Antibody Fv candidates against a Geobacter DUF86 domain-containing protein

The target is a DUF86 domain-containing protein from Geobacter sp. FeAm09.

Target sequence: MECKEEIRRYFDELIALGELVLATKQSPDTPAIGDFVLEPRITYVWVTHVQNLLVKVFGAESAYYENFSYLIGRELTFMPMLRAQELLKSARDSFLPESSVQGYQT

Starting antibody Fv (H: heavy chain, L: light chain, each numbered sequentially): VH: QVQLQQSGAELVKPGASVKLSCKASGYTFRVYFIQWVKQRPGQGLEWIGEILPYLVYINYNQKFKGKATLTVDTSSSTAYMQLSSLTSEDSAVYYCANQTSRTSYWGQGTTLTVSS VL: DVVMTQTPLSLPVSLGDQASISCRSSQSVLDNYGSNLLHWYLQKPGQSPKLLIYKGSHRASGVPDRFSGSGSGTDFTLKISRVEAEDLGVYFCSQILYIPDTFGGGTKLEIK

Every structure and every effect on binding described here was computed, not measured in the laboratory.

The first candidate took the starting design as the running best and carried one swap in CDR-H2, H:Y57H. Note re H:Y57H: it was predicted to improve affinity for the target. H:Tyr57 had packed against target Val45 and His49. H:His57 kept the contact with Val45 and formed a hydrogen bond with His49. A likely reason is that the smaller, more polar ring could still lie against the valine while giving the target histidine a polar partner. The swap was carried forward.

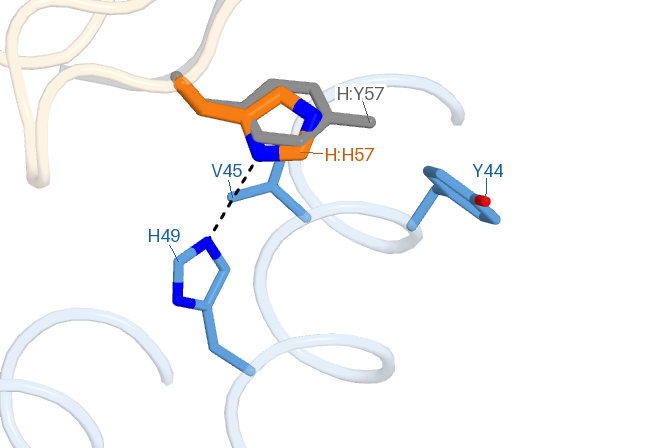
Close-up of H:Y57H, with the old side chain in gray, the new one in orange and target residues Tyr44, Val45 and His49 in blue. In every panel, a dashed line is a polar contact in that particular model; the text counts only contacts that most of the models share.

The next candidate changed another CDR-H2 position, H:L52F. There was reason to expect that this swap would make binding to the target stronger, and the predicted gain was a plain one. H:Leu52 had packed only on target Val45, whereas H:Phe52 reached Leu17, Ile42 and Val45. Its neighbors shifted too: H:Phe33 picked up a contact with Ile42, and H:Leu55 gained Leu14 and Leu17. The larger aromatic side chain probably covered more of this greasy patch on the target's helices. H:Phe52 became part of the running best.

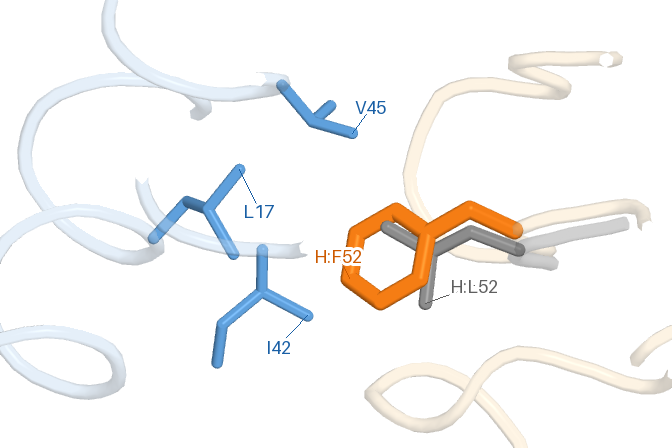
Close-up of H:L52F, with target residues Leu17, Ile42 and Val45.

Attention then moved to the light chain, where a candidate carried L:I99L in CDR-L3. Provided this swap was present, the binder's hold on the target was predicted to hold about where it was. L:Ile99 had only grazed target Arg41, and L:Leu99 did the same. Leucine and isoleucine are equally large and equally nonpolar, so a similar result is unsurprising. The running best stayed as it was.

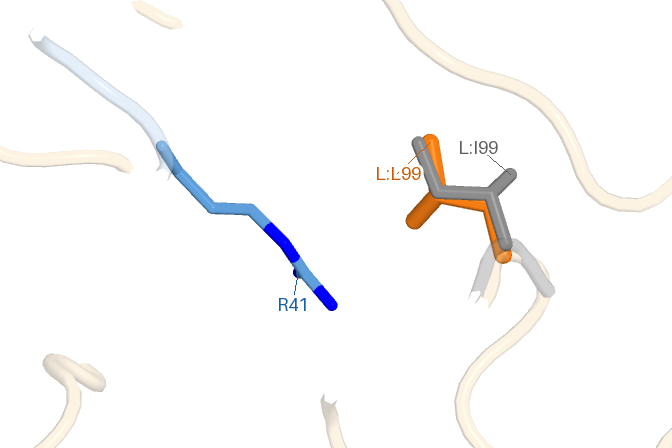
Close-up of L:I99L, with target residue Arg41.

A candidate with three swaps followed: H:R102N in CDR-H3, L:L37V in CDR-L1 and L:H58A in CDR-L2. In terms of predicted binding, the combination was a step backward from the running best. H:Arg102 had packed on target Gln26 and hydrogen-bonded to it, while H:Asn102 made only slight contact. L:His58 had hydrogen-bonded to target Asp29, and L:Ala58 touched nothing steadily. L:Leu37 had been a marginal neighbor of target Pro40, and L:Val37 lost even that. L:Lys55 gave up a hydrogen bond to Gln26 and formed a salt bridge with Asp29, which evidently did not make up the difference. The shorter side chains at H:102 and L:58 may have left polar target residues without partners, but the three swaps came together and their shares cannot be separated. None was kept.

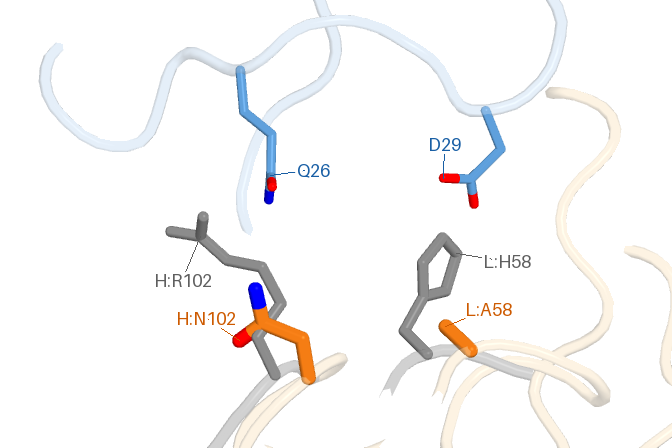
Close-up of H:R102N and L:H58A, with target residues Gln26 and Asp29.

Another triple candidate combined H:T28N in CDR-H1, H:F52L in CDR-H2 and L:G56A in CDR-L2. According to the prediction, this variant bound the target worse than the running best. Positions H:28 and L:56 had no steady target contact before or after. At H:52, the return to leucine kept the contact with target Val45 but gave up Leu17 and Ile42, and H:Phe33 also lost its contact with Ile42. L:Lys55 again gained a salt bridge with Asp29. The smaller side chain at H:52 is the likeliest source of the loss, since the reverse swap had helped when made alone, though the other two changes were not tested separately. The running best kept H:Phe52.

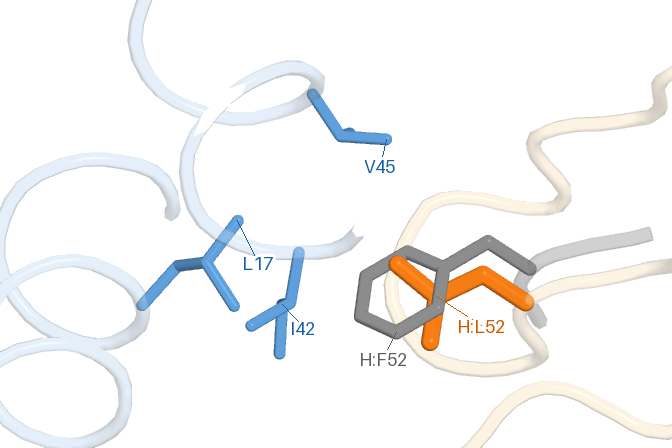
Close-up of H:F52L, with target residues Leu17, Ile42 and Val45.

The next candidate altered three heavy-chain positions: H:F33W in CDR-H1, and H:E50D and H:Y54L in CDR-H2. The set was computed against the running best, and the predicted outcome was positive for binding. H:Trp33 still packed on target Arg41 and Val45, and its side chain now hydrogen-bonded to the backbone of Arg41, although contact with Ile42 was lost. H:Asp50 kept the salt bridge to Arg41 that H:Glu50 had made, without the packing. H:Leu54 still packed on Leu17 but lost the contacts that H:Tyr54 had made with Glu13, including a hydrogen bond to its backbone. Elsewhere, H:Leu55 exchanged Leu17 for Val45, and L:Ile96 lost a backbone hydrogen bond to Arg41. The larger aromatic ring at H:33, with a polar group to offer, may have helped, but nothing here isolates it from its two companions. All three swaps were carried forward.

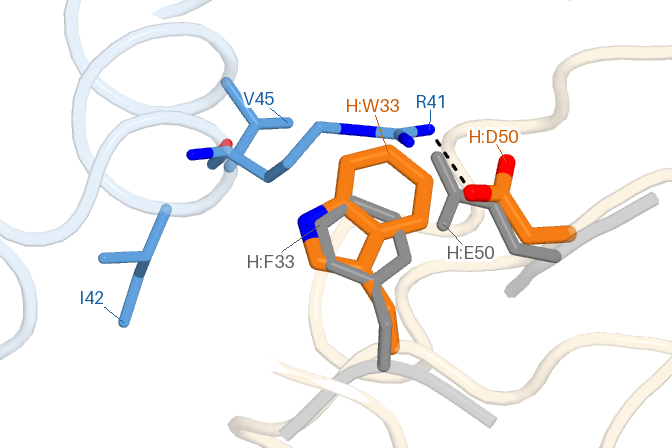
Close-up of H:F33W and H:E50D, with target residues Arg41, Ile42 and Val45.

A single light-chain swap in CDR-L1, L:D31V, came next. Note re L:D31V: it was predicted to weaken affinity for the target. L:Asp31 had only brushed target Pro40, and L:Val31 had no steady contact, so the direct change was small. The losses lay nearby: L:Tyr33 no longer packed on Leu76 or hydrogen-bonded to its backbone, and L:Gly34 lost a backbone hydrogen bond to Thr30. L:Asn32 gained a contact with Glu75. Replacing a charged side chain with a nonpolar one may have unsettled this loop. L:Asp31 stayed.

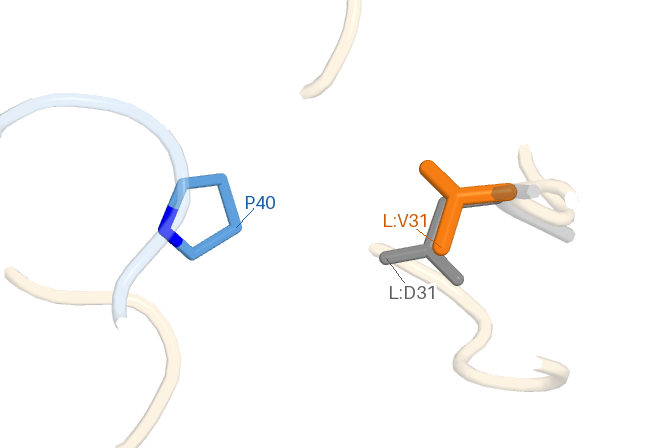
Close-up of L:D31V, with target residue Pro40.

The following candidate paired two neighboring CDR-H2 swaps, H:L54Q and H:L55M. There was reason to expect that the pair would make binding to the target weaker, and by a large margin in the predictions. H:Leu54 had packed on target Leu17, but H:Gln54 only skimmed Leu17 and Glu13. H:Met55 packed on Leu14, Val45 and His49, just as H:Leu55 had. The contacts therefore point toward H:54, where a polar side chain suits a nonpolar neighbor poorly, although the pair was not split. Both leucines were retained.

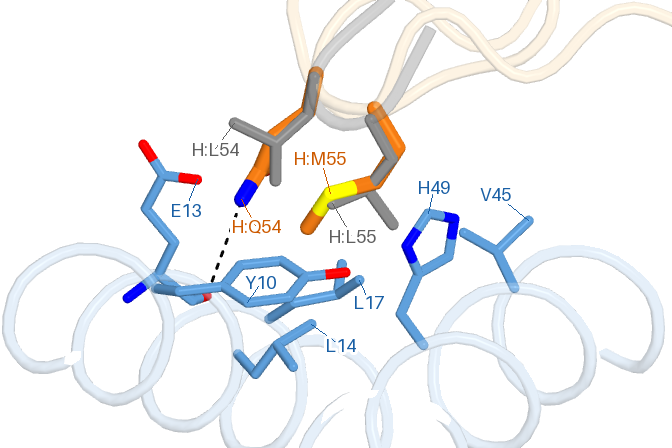
Close-up of H:L55M and H:L54Q, with target residues Tyr10, Glu13, Leu14, Leu17, Val45 and His49.

In CDR-L3, a candidate carried L:D101Y. Provided this swap was present, the binder's predicted hold on the target would neither tighten nor loosen appreciably. L:Asp101 had no steady target contact in the running best, while L:Tyr101 hydrogen-bonded to target Arg41. L:Gly34 lost its backbone hydrogen bond to Thr30, which may have offset the new contact. The running best did not change.

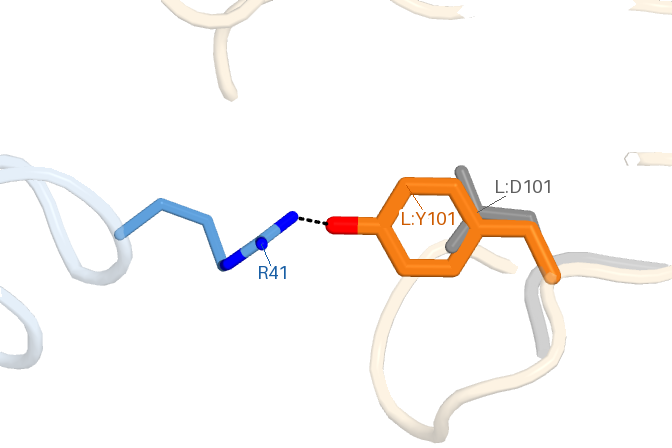
Close-up of L:D101Y, with target residue Arg41.

Three swaps then came together: H:D50Y and H:N59R in CDR-H2, and L:Y33F in CDR-L1. In terms of predicted binding, this candidate was a long step backward from the running best. H:Asp50 had formed a salt bridge with target Arg41, whereas H:Tyr50 merely grazed Val45. H:Asn59 had lain at the edge of Arg41, and H:Arg59 moved to the edge of Tyr44. L:Phe33 kept the packing on Val37, Glu75, Leu76 and Thr77 and added Ile33, but without a hydroxyl group it could not hydrogen-bond to the backbone of Leu76. L:Ile96 regained its backbone hydrogen bond to Arg41, and L:Gly34 lost the one to Thr30. Loss of the negative charge facing Arg41 is a plausible main cause, but the grouping leaves that unproven. None of the three was adopted.

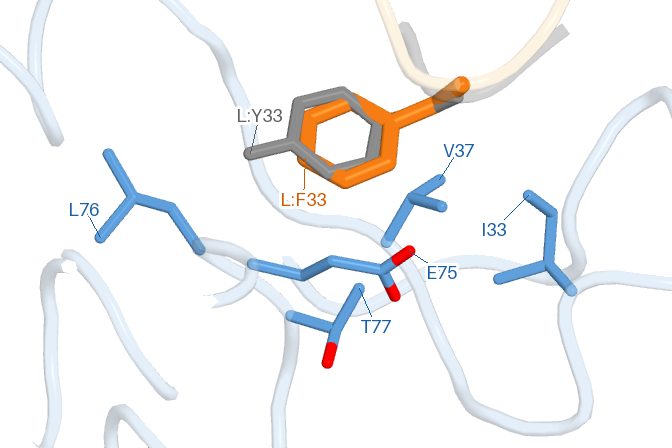
Close-up of L:Y33F, with target residues Ile33, Val37, Glu75, Leu76 and Thr77.

Position H:102 in CDR-H3 was then changed alone, as H:R102Q. According to the prediction, the variant bound the target no differently from the running best. H:Arg102 had hydrogen-bonded to and packed on target Gln26, and H:Gln102 was left with only marginal contact. The visible loss had no matching penalty, which suggests that this polar contact contributed little. Arginine remained in the running best.

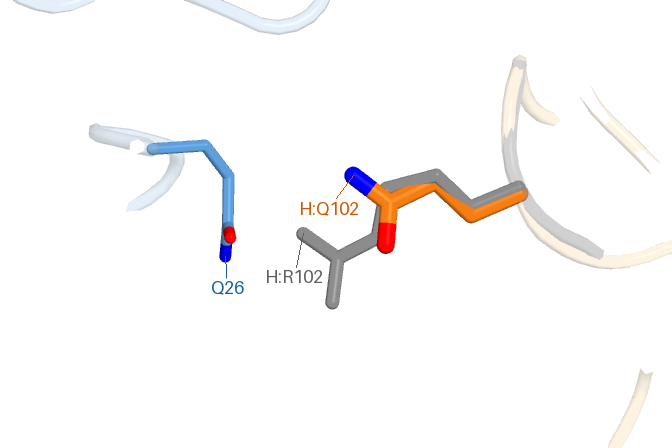
Close-up of H:R102Q, with target residue Gln26.

The same position was next given a lysine, H:R102K. Computed against the running best, the swap had a predicted outcome that was flat for binding. Here too the hydrogen bond and packing on target Gln26 gave way to a glancing contact. Lysine keeps the positive charge and glutamine does not, yet the two fared alike, so charge at this position did not appear decisive. Arginine stayed again.

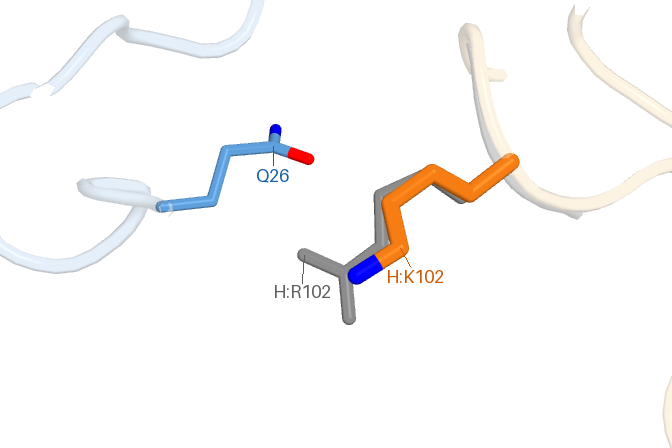
Close-up of H:R102K, with target residue Gln26.

Two positions earlier in the same loop, a candidate carried H:T100P. Note re H:T100P: it was predicted to weaken affinity for the target severely. H:Thr100 had made only slight contact with target Glu39. For the proline variant, the modelled placement on the target was too uncertain for its contacts to be read. Proline restricts the backbone, so it may have disturbed the shape of CDR-H3, but the contacts cannot confirm this. Threonine was kept.

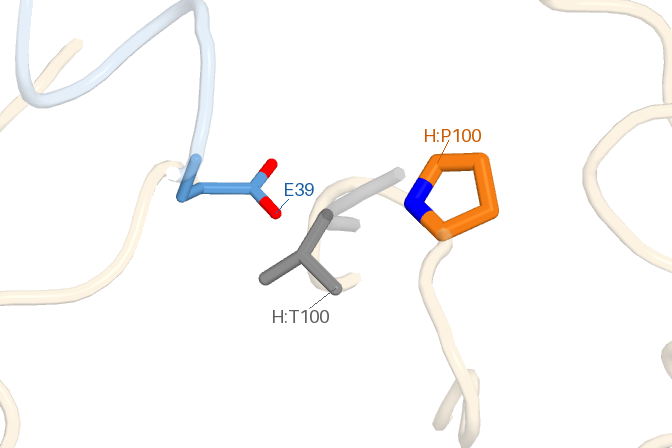
Close-up of H:T100P, with the variant laid onto the earlier design's pose and target residue Glu39 shown.

A candidate spanning both chains combined H:Y32H in CDR-H1 with L:I99L in CDR-L3. There was reason to expect that the pair would make binding to the target stronger, according to the predictions. Neither H:Tyr32 nor H:His32 had steady target contact. L:Leu99 now packed on target Arg41, which L:Ile99 had only grazed, and H:Val31 gained a contact with Leu17. L:Gly34 lost its backbone hydrogen bond to Thr30. L:I99L had been neutral alone in an earlier background, so the gain may depend on H:His32, on the changed surroundings or on both; the contacts do not settle it. Both swaps joined the running best.

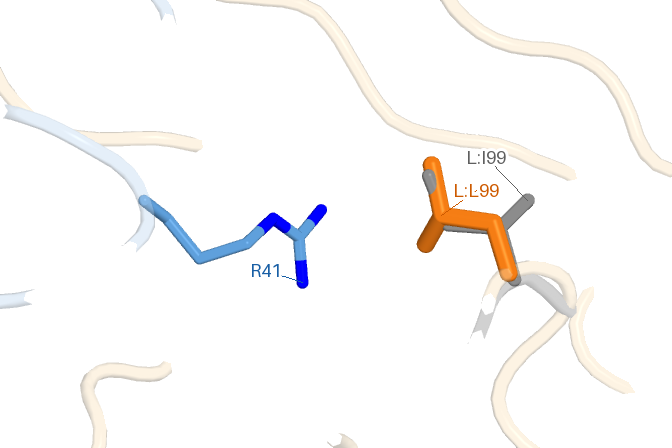
Close-up of L:I99L, with target residue Arg41.

H:R30K, in CDR-H1, was the next swap. Provided it was present, the binder's predicted hold on the target would stay about the same. H:Arg30 had barely reached target Glu13, and H:Lys30 made no steady contact. With the positive charge kept and so little contact to lose, a flat result is reasonable. Arginine stayed in place.

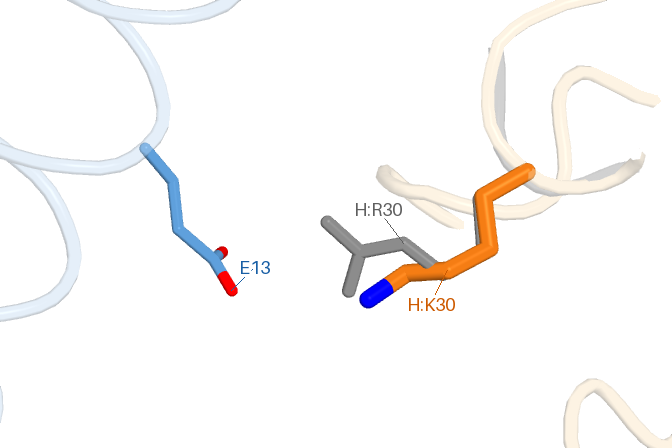
Close-up of H:R30K, with target residue Glu13.

Another candidate returned to CDR-H2 with H:L55T. In terms of predicted binding, it was a large step backward from the running best. H:Leu55 had packed on target Val45 and His49, and H:Thr55 kept only His49. H:His57 also lost both its packing on Val45 and its hydrogen bond to His49. Threonine is smaller and more polar than leucine, so it probably filled this nonpolar site less well. H:Leu55 was retained.

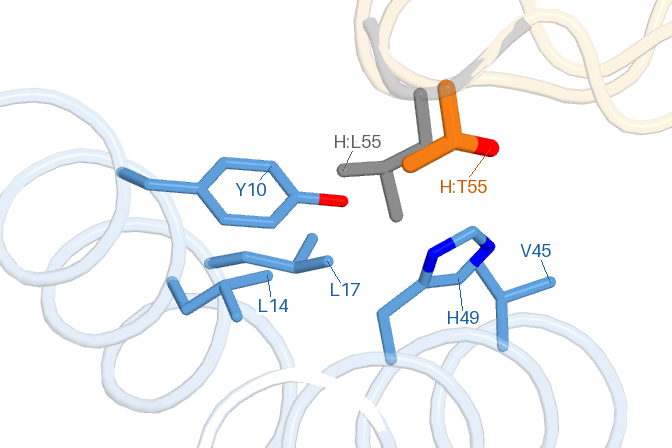
Close-up of H:L55T, with target residues Tyr10, Leu14, Leu17, Val45 and His49.

L:D101Y was then tried again in CDR-L3, this time on the updated running best. According to the prediction, the variant bound the target no differently from the running best. L:Asp101 again had no steady contact, and L:Tyr101 again hydrogen-bonded to target Arg41. That residue was already engaged by H:Trp33, H:Asp50 and L:Leu99, so one more polar contact may have added little. The aspartate stayed.

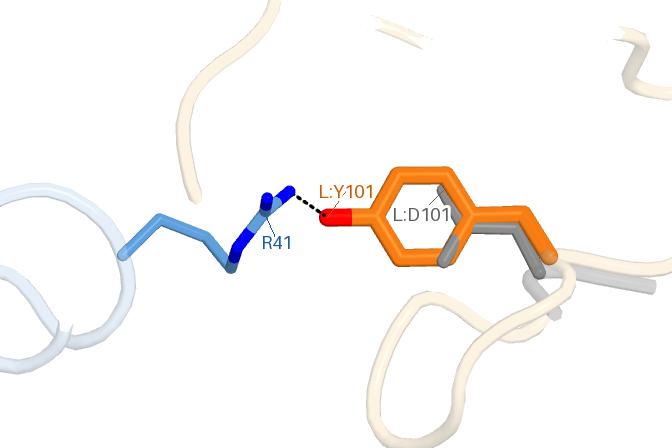
Close-up of L:D101Y, with target residue Arg41.

The overall best was therefore the candidate that introduced H:Y32H and L:I99L on top of H:Y57H, H:L52F, H:F33W, H:E50D and H:Y54L. It was predicted to bind far better than the starting design, with a confidently modelled interface.

Final design: VH: QVQLQQSGAELVKPGASVKLSCKASGYTFRVHWIQWVKQRPGQGLEWIGDIFPLLVHINYNQKFKGKATLTVDTSSSTAYMQLSSLTSEDSAVYYCANQTSRTSYWGQGTTLTVSS VL: DVVMTQTPLSLPVSLGDQASISCRSSQSVLDNYGSNLLHWYLQKPGQSPKLLIYKGSHRASGVPDRFSGSGSGTDFTLKISRVEAEDLGVYFCSQILYLPDTFGGGTKLEIK

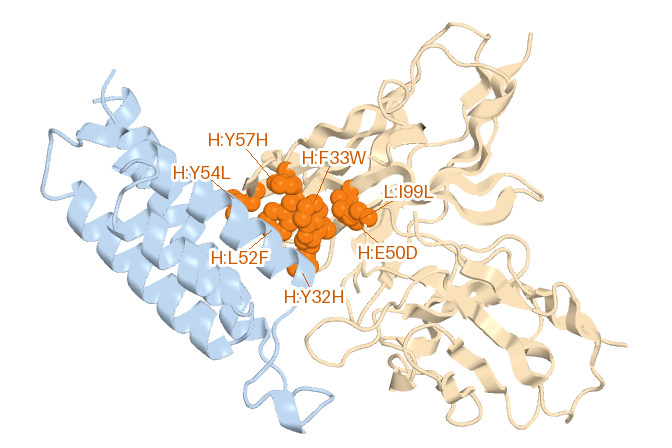
The whole final complex, with the target in pale blue, the binder in pale orange and the side chains that differ from the start as orange spheres.

Taken together, the predictions favor a binder that presses a nonpolar heavy-chain surface onto the target's helices and places a negative charge at Arg41. CDR-H2 carries much of this. H:52 favors a large aromatic side chain over Leu17, Ile42 and Val45. H:55 favors a nonpolar side chain of leucine's size against Val45 and His49; threonine fared far worse. Methionine kept the contacts there, but was tried only beside the unfavorable H:L54Q. H:54 appears to favor leucine near Leu17 over glutamine, and H:57 favors histidine, which can both touch Val45 and hydrogen-bond to His49.

Around Arg41, the predictions favor an acidic residue at H:50 and support tryptophan at H:33, though the evidence for both comes from grouped swaps. Leucine at L:99 was neutral alone and part of a gain later. A tyrosine at L:101 can reach Arg41 but brought no predicted benefit in either background.

In the light chain, L:Asp31 is best left alone, and L:Tyr33 is worth keeping for its packing and its hydrogen bond to the backbone of Leu76, although its own contribution was never isolated. The same caution applies to L:His58 and its hydrogen bond to Asp29. H:102 tolerated glutamine and lysine, and H:30 tolerated lysine, so neither looks like a priority. The things to avoid are proline at H:100, small or polar side chains in the nonpolar part of CDR-H2, and, more tentatively, the loss of the acidic group facing Arg41.